# Tuning a minibinder against a sporulation protein homolog

A tryptophan on a helix near the target's C-terminus marks this site, with a second tryptophan and a tyrosine close by. The target is the stage 0 sporulation protein A homolog from Lachnospiraceae, or possibly one domain of it. Every structure and change in binding described here is computed, not measured.

Target sequence: MSKEKNAAILLISDDKNIFDTVQTLLKDKWEVKQYKFSELGKDALQGDFIVIIDFDKERIDKEQLGAIIQIKGSFGNLIPVLAILPEKNPQDIFEVLKLGAFDYITRRELNRKLEIKVKEIIRWKWYENRNLQ

Starting 87-residue minibinder: DYDEIDRLVSRVEALLDQLEDDDDDDDDDDRGEFIEHLRFKFHNFKEDFYDYKSEYPSGDDSTIEFLESYLENFQERVGRFLALLRR

Backbone model:
Amino acid sequence: MSKEKNAAILLISDDKNIFDTVQTLLKDKWEVKQYKFSELGKDALQGDFIVIIDFDKERIDKEQLGAIIQIKGSFGNLIPVLAILPEKNPQDIFEVLKLGAFDYITRRELNRKLEIKVKEIIRWKWYENRNLQ
Amino acid sequence: DYDEIDRLVSRVEALLDQLEDDDDDDDDDDRGEFIEHLRFKFHNFKEDFYDYKSEYPSGDDSTIEFLESYLENFQERVGRFLALLRR
């Protein structure tokens, strides 16, 4: 479809099962590059990315949601970030949005909604750039 | 205190209603899909807001300020798109 872009997906996760799930869901349409949190900041990454950050409960408890700030500092404030949250929690949802994430998805929703959420980000960015300038 | 947020929600709803009424039914499927996306994004925001309000009846000042800023930005974005349709 003309509305879909071949943007690269940058997945940040320390969870192998999340890596495998996201790859299975997205690899047929998008290139998925996978990184652990410890690897952030080691490489200069260039290009059009959608960044998916997988937050488990342990990381939220220890470091809150600070990886969003780090990614936006590294790639710029306009980089679209999709946050994976371990569960639907109203406080965490508004915290990821306040930190500048484009949207969120819970781990339970990945199989059903991940591809839809990625397509929505692509369509939002494409249409907003075309129609609101 | 959520009074100002509730007022902003009503304003965005009114603008979205105008946007749907002014949408031309021509062959621009991309425009129609973007308008539908605006509606769904706002609807999901409202549901998340109502869940937050239910759990935190007083809310914290930082989150209240964010909700107001988010809604004001959303209102401005819808208003600019509506002005584009009317030209």

The binder's second helix runs from target Trp126 and Tyr127, past Trp124, to Phe94 and Pro90, and its third helix lies alongside. Each trial mutates the best design so far, called the parent.

## Trial 1: D48S

Relative to the parent, D48S greatly weakens the predicted association with the target. Binder Asp48, in the second helix, rests against target Ile93, Phe94 and Tyr104 and hydrogen-bonds to that tyrosine. With serine, the complex cannot be modelled reliably. Serine is shorter and uncharged, so it may fail to replace the carboxylate as a partner for Tyr104. The starting design remains the parent.

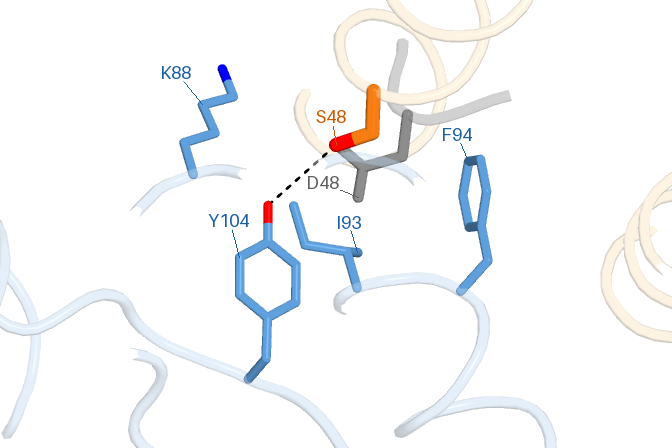
D48S beside target Lys88, Ile93, Phe94 and Tyr104, with the old side chain gray, the new one orange and target residues blue. The close-ups each come from a single predicted structure, whose polar contacts are dashed; the text follows the consensus of the predictions, so the two can differ.

## Trial 2: F40G+L85I

If the binder is given F40G+L85I, it is expected to bind the target better. Neither position, in the second and third helices respectively, holds a lasting contact with the target before or after. Elsewhere, binder Lys41 gains a salt bridge to target Asp103 while leaving Trp124, and binder Phe34 meets target Arg123. The effect seems indirect, perhaps a shift in how the helices sit, and cannot be assigned to either mutation. Both are carried forward.

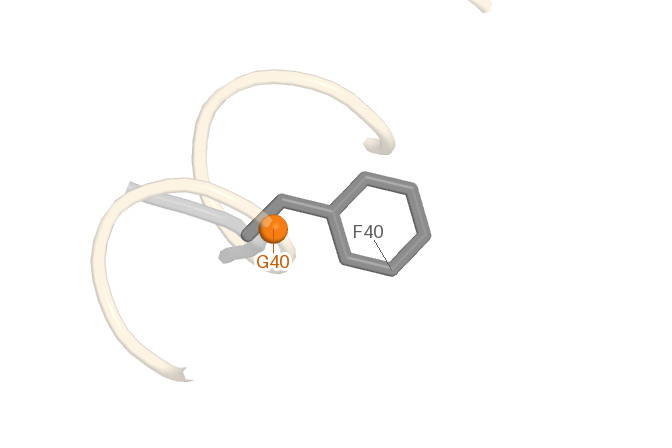
F40G, with no target residue near enough to be drawn.

## Trial 3: F49I+Y56E

Engagement of the target by the F49I+Y56E variant is predicted to stay about the same. Binder position 49 only grazes target Phe94 with either side chain. Binder Tyr56, in a loop, lies against target Gln91 and hydrogen-bonds to it, whereas glutamate hardly reaches it. Binder Phe45 and Tyr52 pick up contacts with target Leu97 and Gln91 respectively, which may compensate. The parent stays.

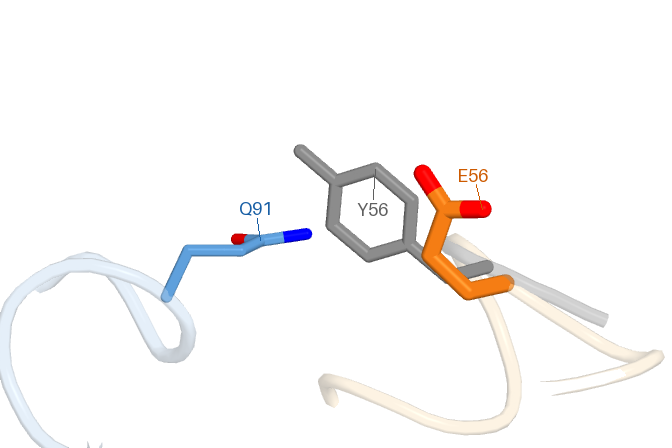
Y56E beside target Gln91.

## Trial 4: L84H

The computed consequence of L84H is essentially preserved binding. Binder Leu84, late in the third helix, leans on target Asn131, which histidine only brushes. Binder Asp30 and Phe34 also lose their respective contacts with target Lys3 and Arg123. These interactions appear to contribute little, and the mutation is not adopted.

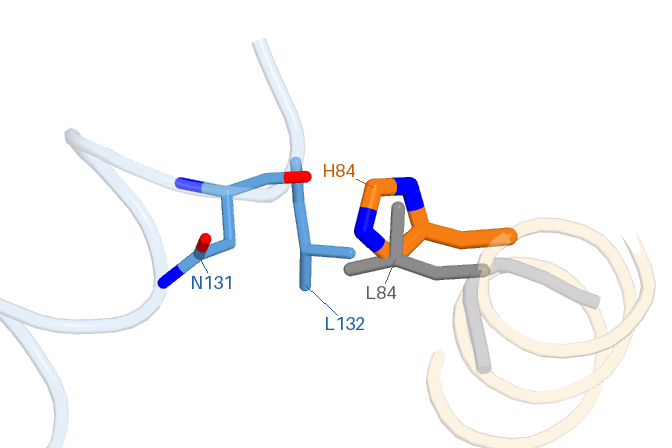
L84H beside target Asn131 and Leu132.

## Trial 5: K41R+L67E

K41R+L67E leaves the design a far weaker binder in the prediction. Binder Lys41, midway along the second helix, lies against target Phe102, hydrogen-bonds to its backbone and forms a salt bridge with Asp103. Binder Leu67, in the third helix, contacts target Phe94. The variant has no dependable bound arrangement. Arginine keeps the charge but has a broader tip, while glutamate brings a charge to a nonpolar contact. Either could be responsible, and both are dropped.

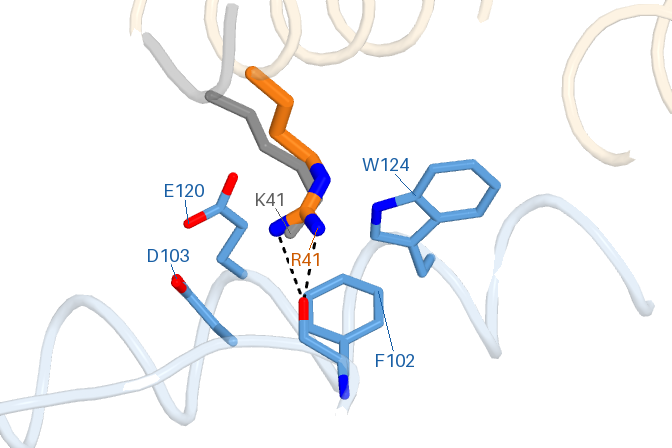
K41R beside target Phe102, Asp103, Glu120 and Trp124.

## Trial 6: R77K

Compared with the parent, R77K does not appreciably alter the modelled association. Binder Arg77, in the third helix, lies against target Trp124 and forms a salt bridge with Glu128, and lysine does the same. A long chain with a positive tip seems sufficient here. The contacts lost elsewhere are those also lost with L84H, again without evident cost. Arginine stays.

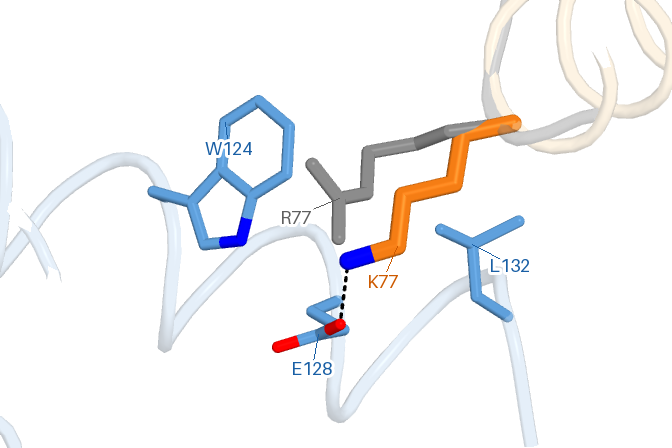
R77K beside target Trp124, Glu128 and Leu132.

## Trial 7: D48I+Y56E

If the binder carries D48I+Y56E, it is predicted to bind much worse. The parent's hydrogen bonds from Asp48 to target Tyr104 and from Tyr56 to target Gln91 give way to a complex too uncertain to interpret. Because Y56E was tolerated alongside F49I, suspicion falls on D48I. Isoleucine could suit the nonpolar surfaces of target Ile93 and Phe94, but it offers nothing to the Tyr104 hydroxyl. Neither mutation is kept.

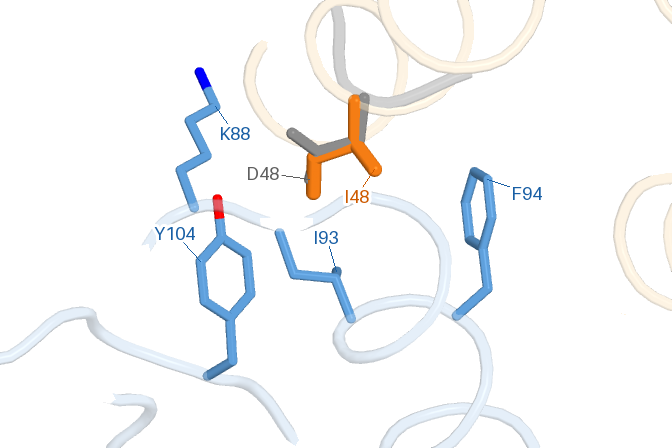
D48I beside target Lys88, Ile93, Phe94 and Tyr104.

## Trial 8: L84T

Predicted engagement by the L84T variant persists almost unchanged. Unlike leucine, the shorter threonine makes no regular contact with target Asn131, and the binder's contacts through Asp30 to Lys3 and through Phe34 to Arg123 lapse again. This supports the idea that position 84 bears little of the load. The parent is retained.

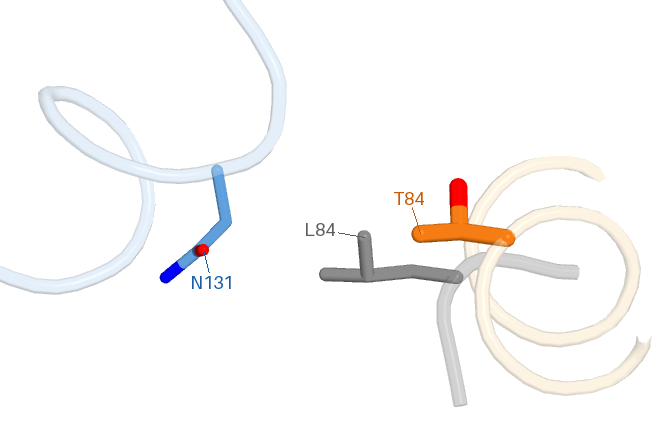
L84T beside target Asn131.

## Trial 9: E55V+L67H

The expected consequence of E55V+L67H is severely weakened binding. Binder Glu55, at the end of the second helix, only skims target Pro90, while Leu67 sits against target Phe94. No trustworthy placement emerges for the variant. Histidine, like the earlier glutamate, may be too polar for position 67, although valine's modest helix propensity could also matter. Both mutations are discarded.

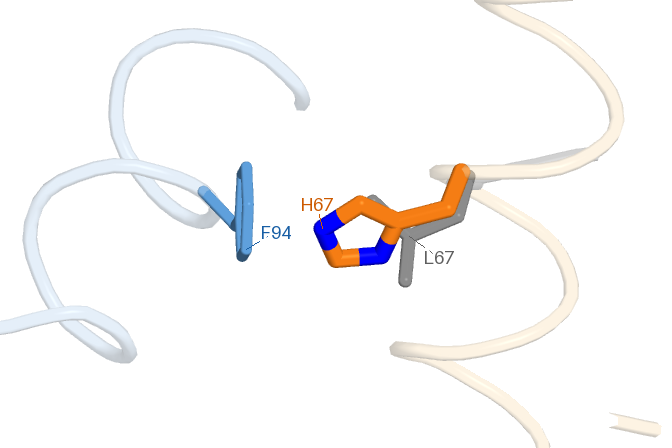
L67H beside target Phe94, with the variant laid onto the earlier design's pose.

## Trial 10: D51P

D51P is predicted to leave the design a much weaker binder. Binder Asp51 has only glancing contact with target Lys88 and Pro90, yet the proline variant cannot be placed with confidence. The backbone is the likelier explanation. Proline lacks the amide hydrogen that a helix uses for bonding, and may distort the turn carrying binder Asp48 and Tyr52. Aspartate stays.

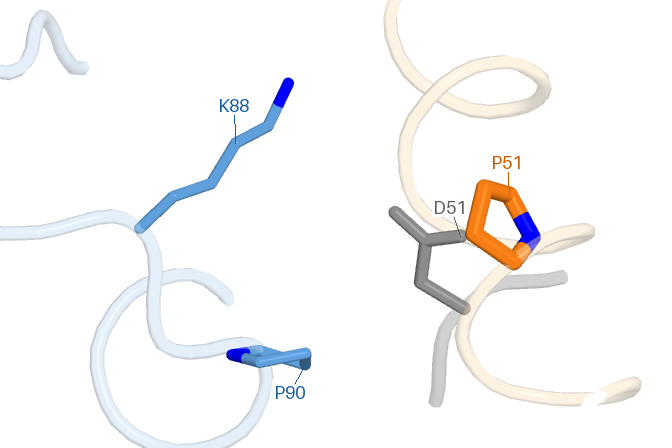
D51P beside target Lys88 and Pro90.

## Trial 11: K41I

Relative to the parent, K41I sharply weakens the computed association. The lysine's packing and backbone hydrogen bond with target Phe102 disappear, as does its salt bridge to Asp103. Isoleucine merely brushes target Glu120. This single mutation shows that position 41 matters in the model, probably because a long, flexible chain delivers a charged hydrogen-bond donor to the target's loop. Lysine is retained.

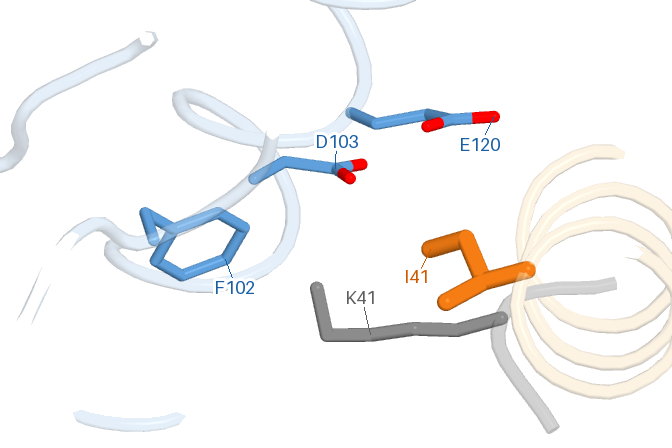
K41I beside target Phe102, Asp103 and Glu120.

## Trial 12: L67I

Given L67I, the binder is expected to bind the target better. Isoleucine contacts target Phe94 just as leucine does. Meanwhile binder Lys41 regains target Trp124 and binder Phe45 reaches Leu97, though Phe34 leaves Arg123. Unlike glutamate and histidine, isoleucine keeps the position nonpolar, and its different branching may let the helices settle more closely onto the target. This variant becomes the parent.

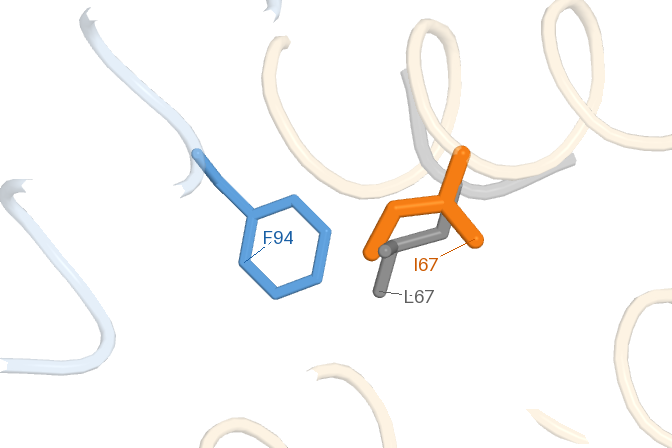
L67I beside target Phe94.

## Trial 13: D30E

Modelled engagement by the D30E variant remains much as it was. Binder Asp30, at the start of the second helix, forms salt bridges with target Lys3 and Arg123 and touches Trp126. The longer glutamate gives up those bridges and lies against Trp126 and Tyr127. The added packing may offset the loss, or such peripheral charge pairs may be worth little in water. The mutation is not carried forward.

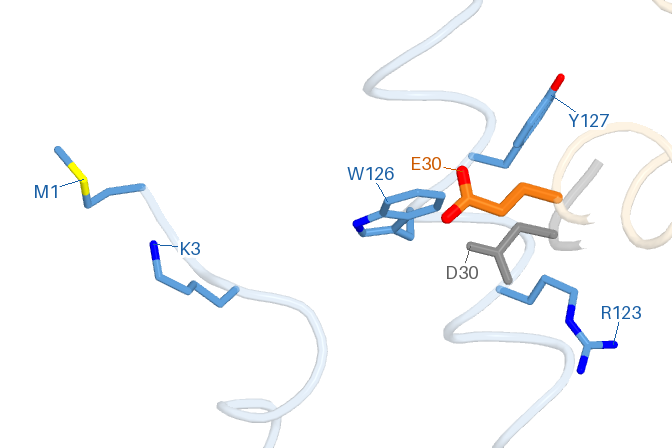
D30E beside target Met1, Lys3, Arg123, Trp126 and Tyr127.

## Trial 14: E33Q+F45L

The predicted consequence of E33Q+F45L is weakened binding. Binder Glu33 lies against target Arg123 in a salt bridge, and neutral glutamine loses that contact. Binder Phe45, further along the second helix, spans target Phe94 and Leu97, whereas the smaller leucine reaches only Phe94. Binder Lys41 also stops packing against target Phe102, and binder Thr63 leaves Phe94. Lost charge pairing and thinner nonpolar coverage are both plausible causes, and the parent stands.

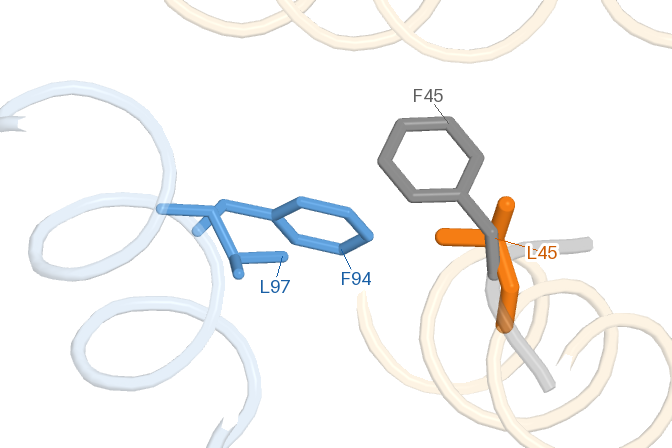
F45L beside target Phe94 and Leu97.

## Trial 15: L84Y

L84Y leaves the design an about equally good binder by prediction. In this parent, Leu84 only grazes target Asn131 and Leu132, while tyrosine hydrogen-bonds to Asn131. At the edge of an interface, such a bond probably just replaces one with water. Histidine, threonine and tyrosine have all made little difference here, and leucine stays.

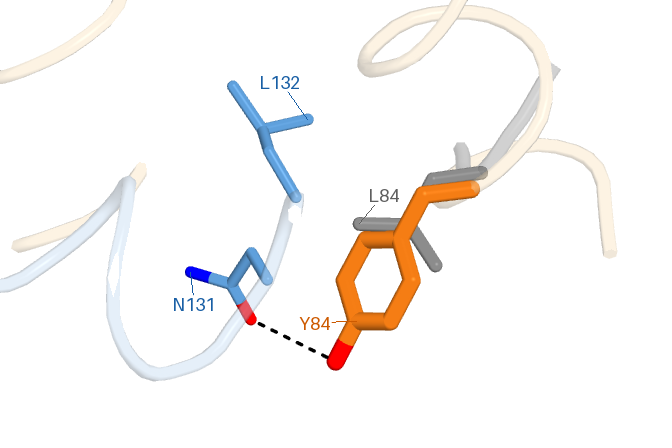
L84Y beside target Asn131 and Leu132.

## Trial 16: K41M+F74W

Against the parent, K41M+F74W greatly weakens the predicted association. Binder Met41 rests on target Glu120, abandoning the lysine's interactions with Phe102, Asp103 and Trp124. Binder position 74, in the third helix, has no persistent target contact with either ring. Elsewhere the binder gains contacts with target Arg123 and Tyr127 and loses others with Trp126 and Leu97. Methionine is long and flexible but uncharged, so the result, like K41I, suggests that the amino group matters, though F74W may contribute. Neither is kept.

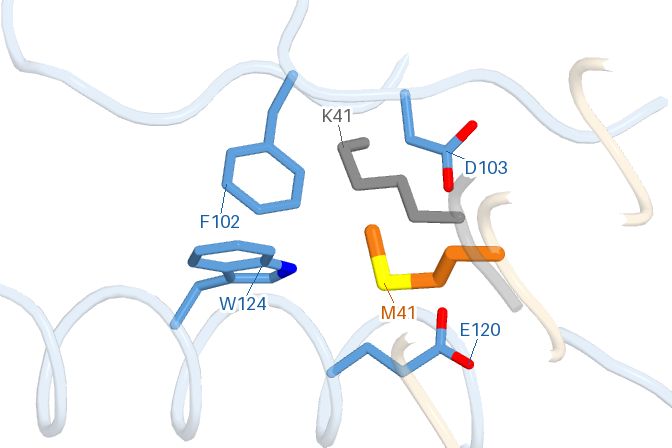
K41M beside target Phe102, Asp103, Glu120 and Trp124.

## Trial 17: D48S+Y56R

If the binder is given D48S+Y56R, it is predicted to bind worse. In this parent, Asp48 adds a salt bridge with target Lys88 to its interactions with Ile93, Phe94 and Tyr104. Serine keeps only the Phe94 contact. Binder Arg56 loses the tyrosine's hydrogen bond and scarcely meets target Gln91. The decline is milder than with D48S alone, but both the parent and position 56 differ, so the reason is unclear. The parent is unchanged.

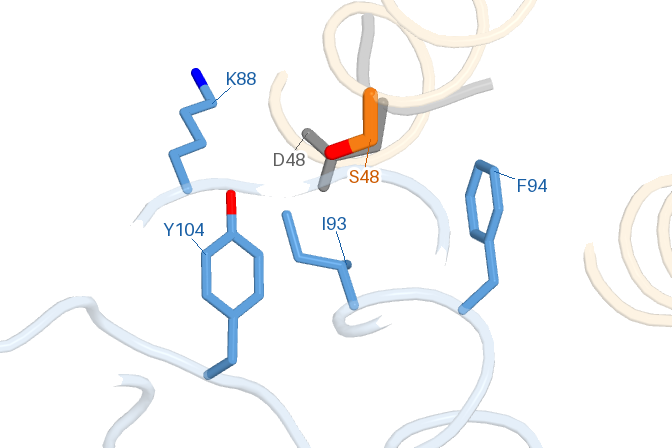
D48S beside target Lys88, Ile93, Phe94 and Tyr104.

## Trial 18: H37I

Engagement of the target by the H37I variant is predicted to intensify. Binder His37, in the second helix, contacts only target Glu120 in the parent. Isoleucine retains that contact and adds Arg123 and Trp124, while binder Asp30 gains target Tyr127. A branched hydrocarbon plausibly fits the tryptophan ring and the aliphatic stems of the charged residues better than a polar imidazole does. The mutation is kept.

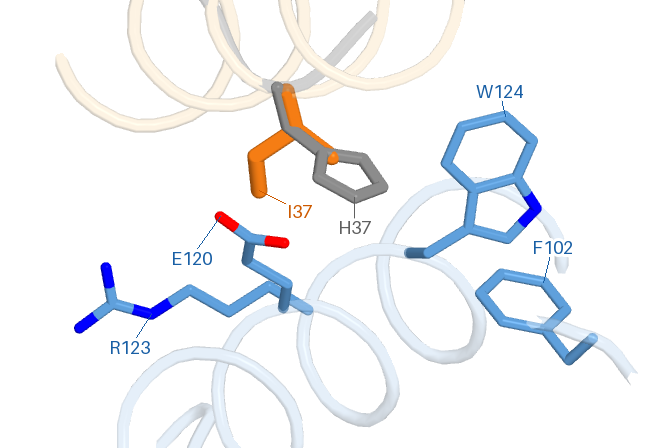
H37I beside target Phe102, Glu120, Arg123 and Trp124.

## The resulting design

The best design carries H37I+F40G+L67I+L85I. It is predicted to bind far better than the starting design, with a confidently modelled interface.

Final sequence: DYDEIDRLVSRVEALLDQLEDDDDDDDDDDRGEFIEILRGKFHNFKEDFYDYKSEYPSGDDSTIEFIESYLENFQERVGRFLALIRR

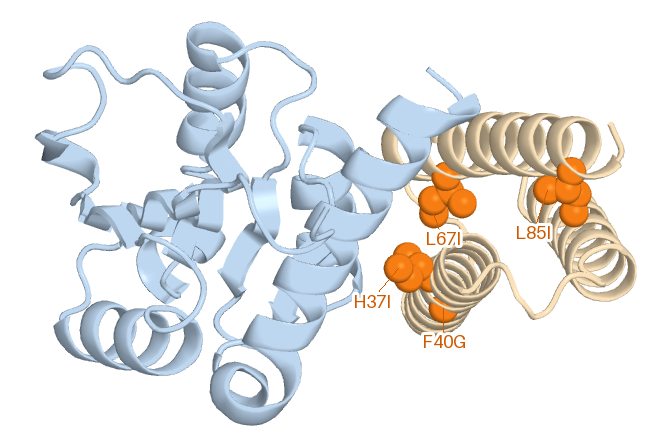
The whole final complex, with the target pale blue, the binder pale orange and side chains that differ from the start as orange spheres.

## What this target wants from a binder

The predictions favor two polar anchors on the binder's second helix. Lys41 reaches the backbone of target Phe102 and the charge of Asp103, while Asp48 hydrogen-bonds to target Tyr104. Every variant replacing either is predicted to bind worse.

Around these anchors, the models favor nonpolar coverage. Isoleucine is preferred at binder position 67, against target Phe94, and at position 37, against Trp124. Binder Phe45 and Glu33 are worth retaining, though they were only changed together. Binder Phe34, Leu38, Tyr52 and Phe66 also line these patches but were never varied. Gly40 and Ile85 are predicted to help as a pair, with no direct contact to explain it.

The periphery looks more permissive, accepting arginine or lysine at binder position 77, either acid at 30 and varied side chains at 84. The predictions argue against uncharged residues at 41 or 48, proline within the second helix and, less certainly, polar side chains at 67.